# Substitutions in a nanobody designed against a TfoX/Sxy family protein

Target, a TfoX/Sxy family protein from Pseudomonadota: MANSLAGEVAYTLRGLGDVEVRRFFAGSSLRLGGVQFAFVMKGVLYLRVNDLTRGKFEDAGCKPFSYAGGDRKMTVASYYEAPADVMEDPSMLRRWVRDAHRAAIQAKSAGRRGWQRRAKRT

Starting nanobody, numbered sequentially along the chain: QVQLQESGGGTVQPGGSLKLSCSAAPEFFRRLKVMGWFRQAPGQEREFVAGIALSSGSTYYADSVKGRFTISRDNAMNAVYLQMNSVKAEDTAVYYCAASYLEFLTDEEEFYPYWGQGTQVTVSS

Structure prediction before any mutation:
Amino acid sequence: MANSLAGEVAYTLRGLGDVEVRRFFAGSSLRLGGVQFAFVMKGVLYLRVNDLTRGKFEDAGCKPFSYAGGDRKMTVASYYEAPADVMEDPSMLRRWVRDAHRAAIQAKSAGRRGWQRRAKRT
Amino acid sequence: QVQLQESGGGTVQPGGSLKLSCSAAPEFFRRLKVMGWFRQAPGQEREFVAGIALSSGSTYYADSVKGRFTISRDNAMNAVYLQMNSVKAEDTAVYYCAASYLEFLTDEEEFYPYWGQGTQVTVSS
């Protein structure tokens, strides 16, 4: 049986609830309650961040997800690499995932408010 | 510079059909890896509708539109389409075309850096 990083992470997180892994063309999404809190791409776990949590990722030397978009680097600044020590400690991983899930839920609320403001102004 | 142009929006009766198009300049289209459609109804968050990987033709649909909507591509015309069948009042929304150079067919809008201006679809009797 091939073990994927997404599957191994979901197994480690089984105590948090019904962690769903959705496989897409180039990566895997990890979800709780229908909300993506993380994804895996090219063997790296990326966790959702917000303004409250981004600093701890940066302090750990982690970078946001980025990819080559034509002539330039494209960055998805709402997702950062999970630190190696977090990946190796199930208790830390669960705590960081809880923060990521909260950040993902909060982003949905902020996105709704932002959409309403832009729609009102147009 | 880079533009996505939607067309085909309008008014349609419940149970009817409508086809949306999204086109791009050839140089831009050649570099794209995925394209998709999102929609936003008044007072609601923008939601994913359907997406397609341009090289393979693999598709992904939101549960709310499976079996009713079909996304397709025409790489020779530098375009993707959304065939909307059996439309319902809940399908009333502004539909946005979105695109990315990342080969990750996902329903999260922030992975799509390129967006059209949107086209209104209204389902009314």
């Amino acid at each position: 049986m091939a073990n994927s990083l997404a599957g191994e992470v979901a197994y480690t997180l089984r105590g948090l609830g019904d962690v769903e892994v959705r496989r897409f063309f180039a990566g895997s999404s990890l979800r709780l309650g229908g909300v993506q809190f993380a994804f895996v791409m090219k063997g790296v776990l990326y966790l959702r961040v917000n303004d409250l949590t981004r600093g701890k990722f940066e302090d750990a030397g982690c970078k946001p997800f980025s990819y080559a978009g034509g002539d330039r680097k494209m960055t998805v600044a709402s997702y950062y690499e999970a630190p190696a020590d977090v990946m190796e400690d199930p208790s830390m991983l669960r705590r960081w995932v809880r923060d990521a899930h909260r950040a993902a839920i909060q982003a949905k609320s902020a996105g709704r408010r932002g959409w309403q403001r832009r729609a009102k102004r147009t | 510079q880079v533009q996505l142009q939607e067309s085909g929006g309008g008014t349609v009766q419940p149970g009817g059909s409508l086809k949306l198009s999204c086109s791009a300049a050839p140089e831009f289209f050649r570099r794209l890896k995925v394209m998709g459609w999102f929609r936003q109804a008044p007072g609601q968050e923008r939601e994913f509708v359907a997406g397609i990987a341009l090289s393979s033709g693999s598709t992904y649909y939101a549960d709310s539109v499976k079996g009713r909507f079909t996304i397709s591509r025409d790489n020779a015309m530098n375009a993707v389409y959304l065939q909307m069948n059996s439309v319902k009042a809940e399908d009333t929304a502004v539909y946005y075309c979105a695109a990315s150079y990342l080969e990750f067919l996902t329903d999260e809008e922030e992975f799509y850096p390129y967006w059209g201006q949107g086209t209104q679809v209204t389902v009314s009797s």

All structures and outcomes here are computed rather than measured, and real binding may differ.

## Glu103Pro

This mutant ranks lower than the template, the best design so far and here the starting nanobody. In CDR3, proline keeps glutamate's packing on target Phe25 and adds packing and a backbone hydrogen bond with target Ala26. These gains leave the drop unexplained.

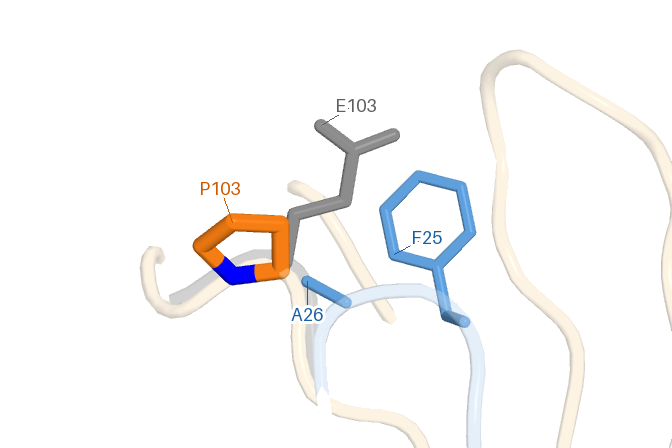
Glu103Pro beside target Phe25 and Ala26, with the old side chain gray, the new one orange and target residues blue. Each close-up shows one of several predicted models, with close polar atoms joined by dashes; the description keeps to bonds found in a majority of the models.

## Tyr60Val + Glu103Pro

The pair scores far below the template, and no reliable binding pose emerges. In the template, CDR2 residue Tyr60 hydrogen-bonds to target Arg22 and packs on target Phe24. Since Glu103Pro alone retains a pose, the further decline probably reflects the short valine, which lacks tyrosine's ring and hydroxyl.

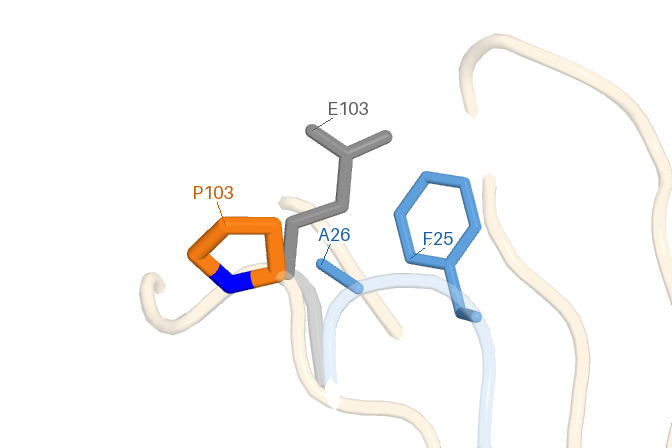
Glu103Pro with target Phe25 and Ala26.

## Leu102Phe

Enlarging this CDR3 side chain is expected to hurt. Phenylalanine keeps leucine's contacts with target Phe65 and Tyr67 and reaches Met41, but its neighbors shift. Binder Ser100 loses its hydrogen bond to target Tyr67, while binder Phe111 gains a backbone bond there and leaves target Tyr79. The ring may crowd the loop.

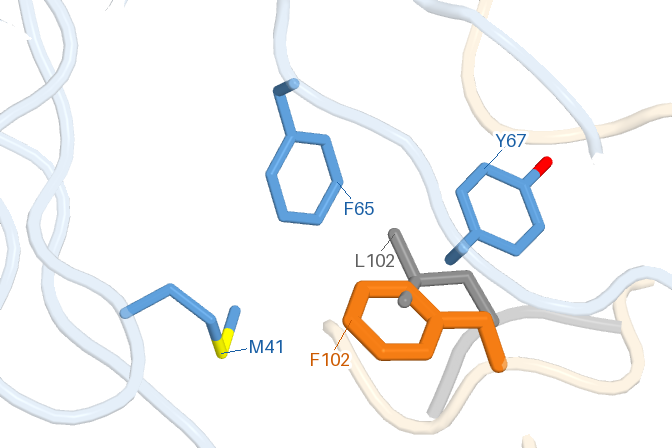
Leu102Phe with target Met41, Phe65 and Tyr67.

## Ser56His + Phe104Leu

This mutant comes out behind in the prediction. In CDR2, histidine packs on target Phe25 as serine does. In CDR3, leucine retains target Phe24 and Met41 but loses Gly27 and Phe39. Poorer filling of this hydrophobic site is a plausible cause, although neither substitution is tested alone.

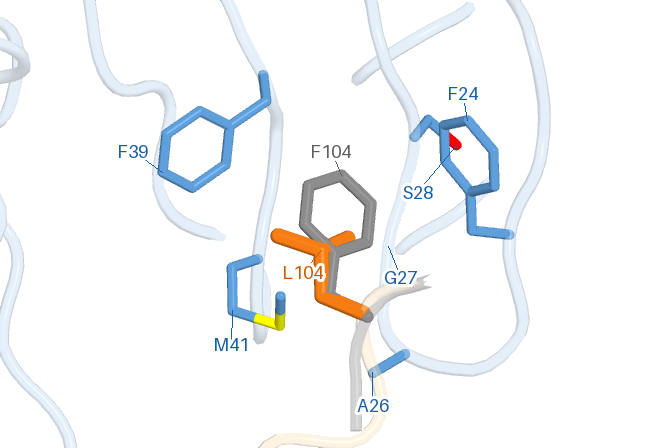
Phe104Leu with target Phe24, Ala26, Gly27, Ser28, Phe39 and Met41.

## Phe29Tyr + Glu103Pro

The combination ranks lower than the template. Binder position 29, in CDR1, has no lasting target contact with either ring. Pro103 again adds packing and a backbone hydrogen bond with target Ala26, so the contacts do not account for the result.

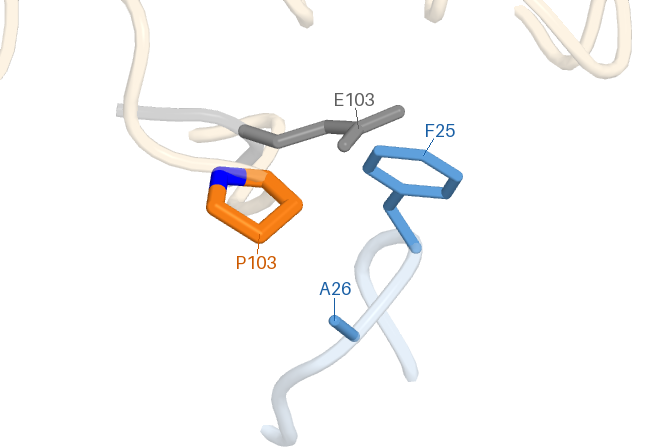
Glu103Pro next to target Phe25 and Ala26.

## Tyr60Asp + Leu102Phe

Together these substitutions are expected to hurt. Asp60 replaces tyrosine's hydrogen bond to target Arg22 with a salt bridge but gives up the packing on target Phe24. Phe102 again reaches target Met41. Because Leu102Phe is unfavorable by itself, the effect of aspartate remains uncertain.

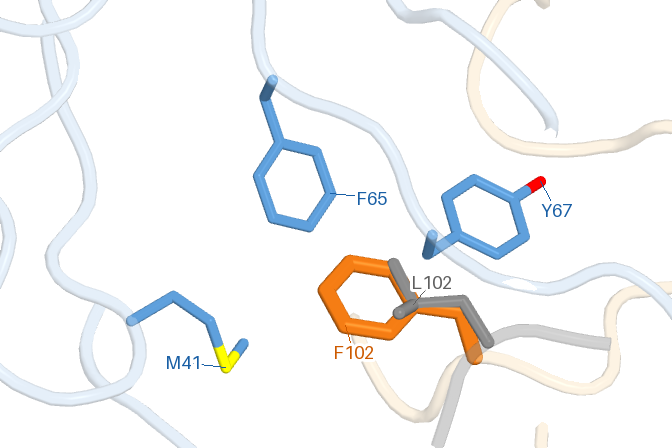
Leu102Phe among target Met41, Phe65 and Tyr67.

## Tyr101Phe + Thr106Ser

This CDR3 mutant scores above the template and replaces it. Phe101 lies against target Gly69 and Gly70 as tyrosine does, suggesting that the hydroxyl is dispensable. Ser106 grazes target Phe24, whereas threonine has no stable contact, and binder Ser100 loses its hydrogen bond to target Tyr67. These small shifts do not clearly explain the gain. Both substitutions are carried forward.

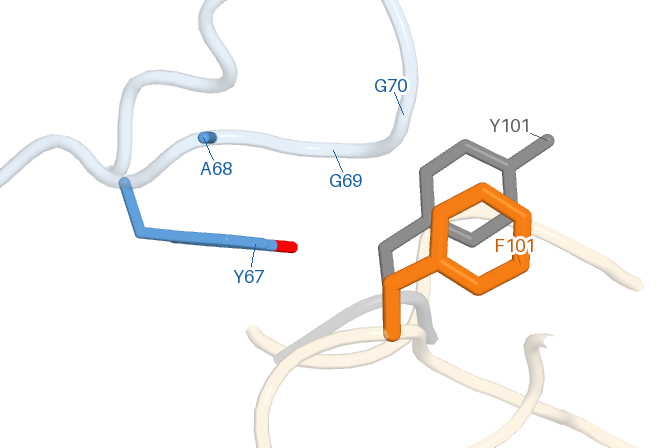
Tyr101Phe with target Tyr67, Ala68, Gly69 and Gly70.

## Leu102Ile + Glu103Pro

The pair comes out ahead in the prediction and becomes the new template. Ile102 keeps target Phe65 and Tyr67 and trades Met41, which leucine touches in the preceding template, for Met74. Pro103 adds packing on target Ala26 and Tyr67, preserving the Phe25 contact and the backbone bond to Ala26 that Glu103 now also makes. Binder Phe101 leaves target Gly70 and gains Tyr67, Arg72 and Met74.

A branched side chain beside a rigid proline may shape the loop to this largely nonpolar surface. Proline alone is unfavorable in the starting nanobody, so any benefit from it seems to depend on its neighbors.

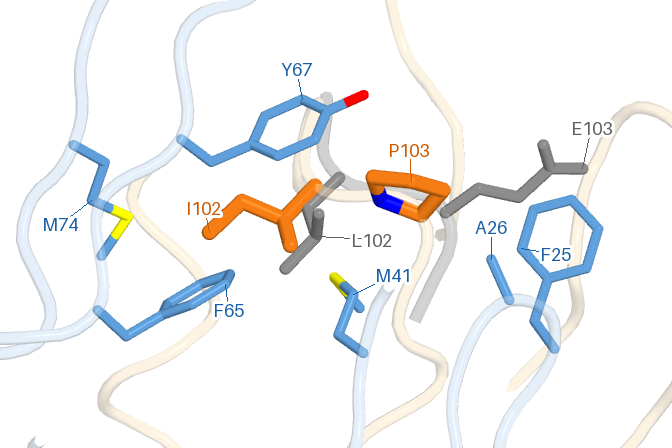
Leu102Ile + Glu103Pro with target Phe25, Ala26, Met41, Phe65, Tyr67 and Met74.

## Lys33Ala

Shortening this CDR1 side chain is expected to help, and the mutant becomes the template. Lysine and alanine both only brush target Phe25, so the contacts offer no explanation. Removing a long, charged group near an aromatic ring may ease the fit.

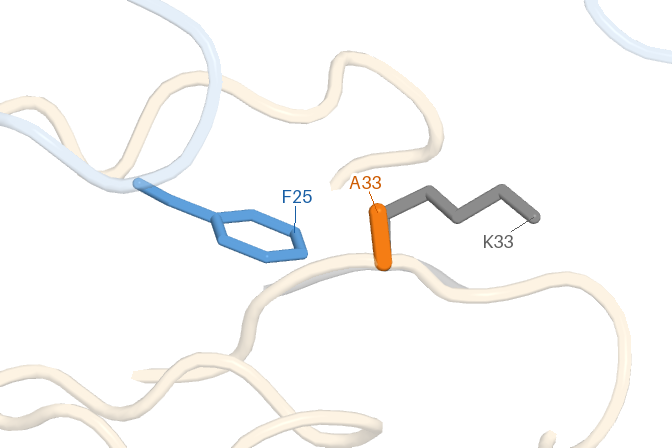
Lys33Ala with target Phe25.

## Tyr60His + Tyr112Ser

This mutant ranks far lower and adopts a different pose. His60 packs on target Phe25 and Ala26, away from the Arg22 and Phe24 that tyrosine covers. In CDR3, Ser112 loses tyrosine's marginal contact with target Met74. Tyr60 may help fix the binder's orientation, but the two effects cannot be separated.

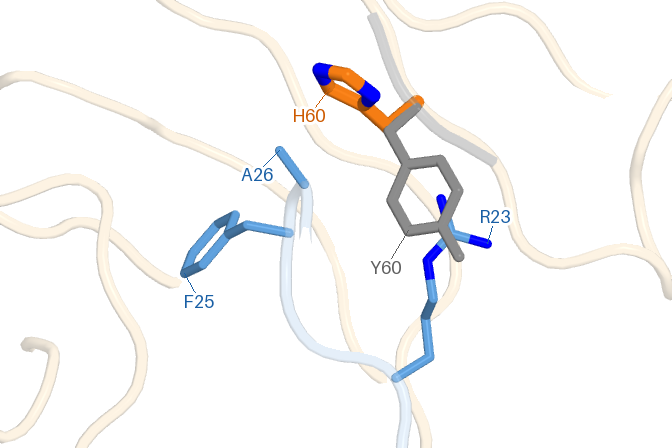
Tyr60His with target Arg23, Phe25 and Ala26, with the old binder laid onto the new pose.

## Ser55Phe

The mutant comes out far behind in the prediction. Ser55, in CDR2, lightly touches target Phe25, whereas phenylalanine finds no consistent partner; binder Val34 gains packing on target Phe25. The large ring may disturb the local loops, though the contacts do not explain so large a drop.

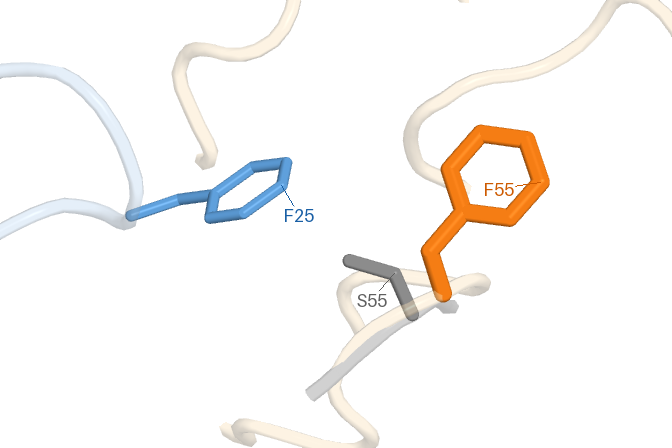
Ser55Phe with target Phe25.

## Pro103Ala + Tyr114Val

These CDR3 substitutions score far below the template. Ala103 keeps target Phe25 and the backbone bond to Ala26 but loses proline's packing on Ala26, Met41 and Tyr67. Val114 loses tyrosine's hydrogen bond and packing with target Arg72. Binder Ile102 also leaves target Met74, while binder Ser56 picks up Phe25. Both smaller side chains cover less of the target, and either could be responsible.

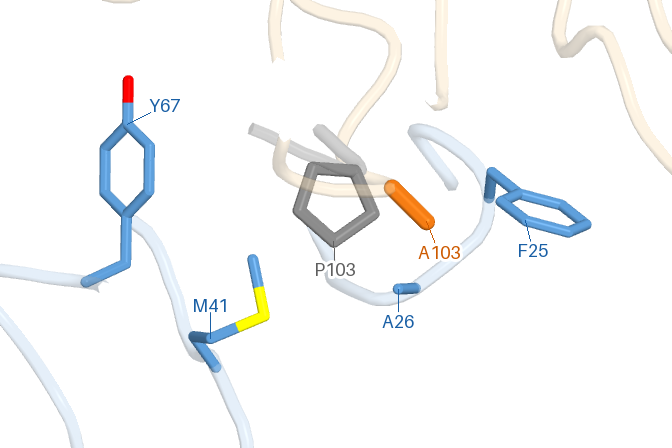
Pro103Ala with target Phe25, Ala26, Met41 and Tyr67.

## Ile102Leu + Glu110Asp

The pair ranks lower than the template. Leu102 lacks isoleucine's contact with target Met74. Asp110, also in CDR3, still hydrogen-bonds to target Ser78 but loses glutamate's packing on Val76 and its bonds to the backbone of Ala77 and Ser78, probably because it is shorter. Binder Pro103 and Tyr114 lose target Tyr67 and Arg72, respectively, while binder Phe101 regains Gly70. The loop appears less well seated, with neither substitution singled out.

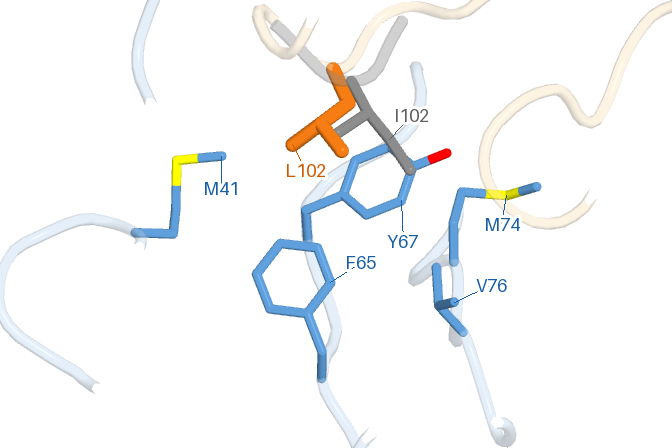
Ile102Leu with target Met41, Phe65, Tyr67, Met74 and Val76.

## Pro103Tyr + Leu105Tyr

This mutant scores far below the template and has no dependable pose. In the template, Pro103 fits among target Phe25, Ala26, Met41 and Tyr67, while Leu105 packs on target Phe24 and shares a backbone hydrogen bond with it. The tyrosines may be too bulky for a stretch of CDR3 lying so close to the target's main chain.

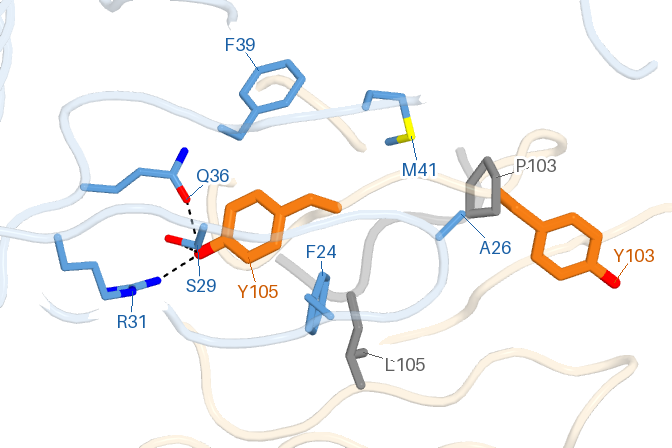
Pro103Tyr + Leu105Tyr with target Phe24, Ala26, Ser29, Arg31, Gln36, Phe39 and Met41.

## Pro103Leu + Phe111Trp

The combination is expected to hurt greatly, and the prediction settles on no credible complex. Template residue Phe111, in CDR3, occupies a hydrophobic patch formed by target Phe39, Phe65, Val76 and Tyr79. Tryptophan may overfill it, but leucine also removes proline's backbone constraint, so the cause is unresolved.

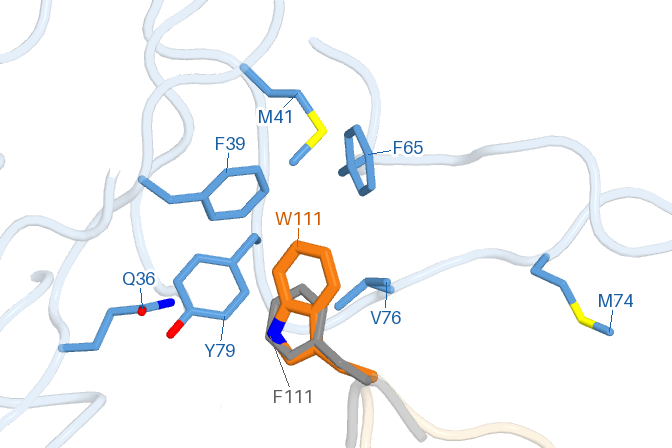
Phe111Trp with target Gln36, Phe39, Met41, Phe65, Met74, Val76 and Tyr79.

## Pro103Tyr + Phe111Gly

This pair ranks far lower, again without a trustworthy pose. Glycine removes the ring that fills the hydrophobic patch and makes CDR3 more flexible, while tyrosine adds bulk in place of the compact proline. Either could unseat the loop.

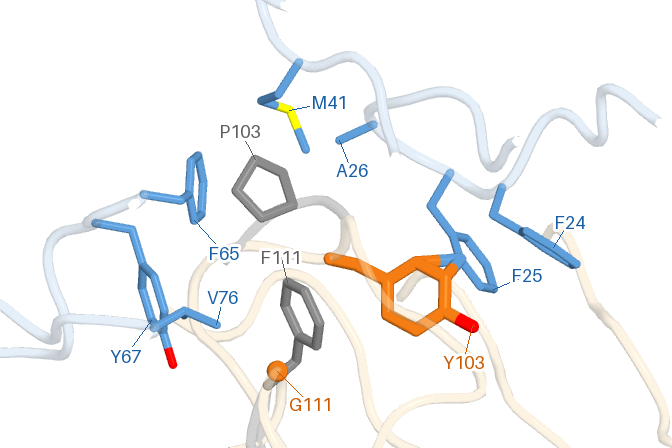
Pro103Tyr + Phe111Gly with target Phe24, Phe25, Ala26, Met41, Phe65, Tyr67 and Val76.

## Glu110Leu

This substitution comes out far behind in the prediction, leaving the pose undetermined. In the template, Glu110 packs on target Val76 and hydrogen-bonds to Ser78 and the backbone of the Ala77–Ser78 loop. Leucine's side chain cannot make such bonds, suggesting that the carboxylate is an important anchor.

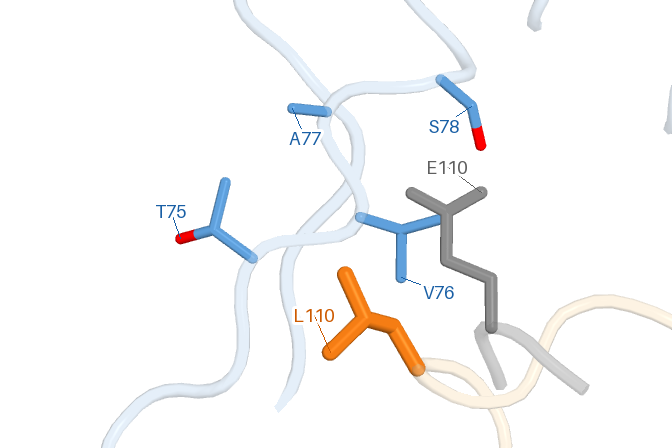
Glu110Leu with target Thr75, Val76, Ala77 and Ser78.

## Final design

The best design carries Lys33Ala + Tyr101Phe + Leu102Ile + Glu103Pro + Thr106Ser. It ranks far higher than the starting nanobody, and its interface is predicted with confidence.

Final sequence: QVQLQESGGGTVQPGGSLKLSCSAAPEFFRRLAVMGWFRQAPGQEREFVAGIALSSGSTYYADSVKGRFTISRDNAMNAVYLQMNSVKAEDTAVYYCAASFIPFLSDEEEFYPYWGQGTQVTVSS

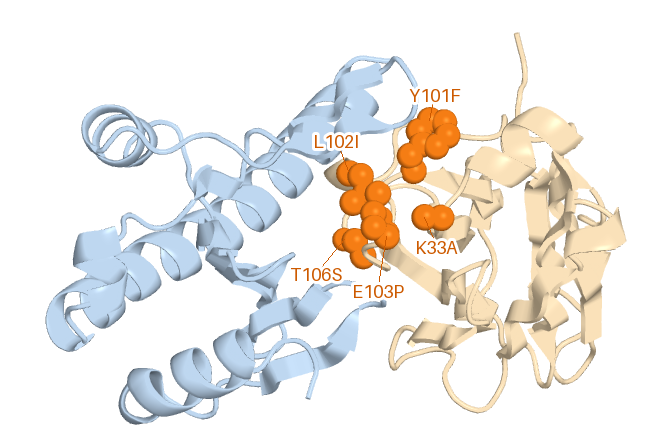
The final complex, with the target pale blue, the binder pale orange and side chains that differ from the start as orange spheres.

## What the predictions favor

The predictions favor a CDR3 that fits the target's hydrophobic surface closely. Binder Phe104 covers target Phe24, Phe39 and Met41, and binder Phe111 covers target Phe39, Phe65, Val76 and Tyr79. Both appear to suit phenylalanine, although their replacements occur only in paired substitutions. Compact Ile102 and Pro103 are favored together against target Phe25, Ala26, Phe65, Tyr67 and Met74, with Phe101 beside target Gly69. Binder residues 103 and 105 add backbone hydrogen bonds to target Ala26 and Phe24.

Polar partners surround this core. Binder Glu110 has the clearest support, providing a carboxylate that reaches the target's Ala77–Ser78 loop. Binder Asp107 and Glu108 form salt bridges with target Arg31 and Arg48, respectively, though neither is varied. Tyrosines at binder positions 60 and 114 lie against target Arg22 and Arg72, and every mutant replacing either ranks lower. Near target Phe25, small side chains are preferred at binder positions 33 and 55.

The predictions argue against phenylalanine at binder positions 55 and 102, leucine at 110 and, with less certainty, replacing Pro103 once the loop is arranged around it. Added contacts alone do not ensure a higher rank.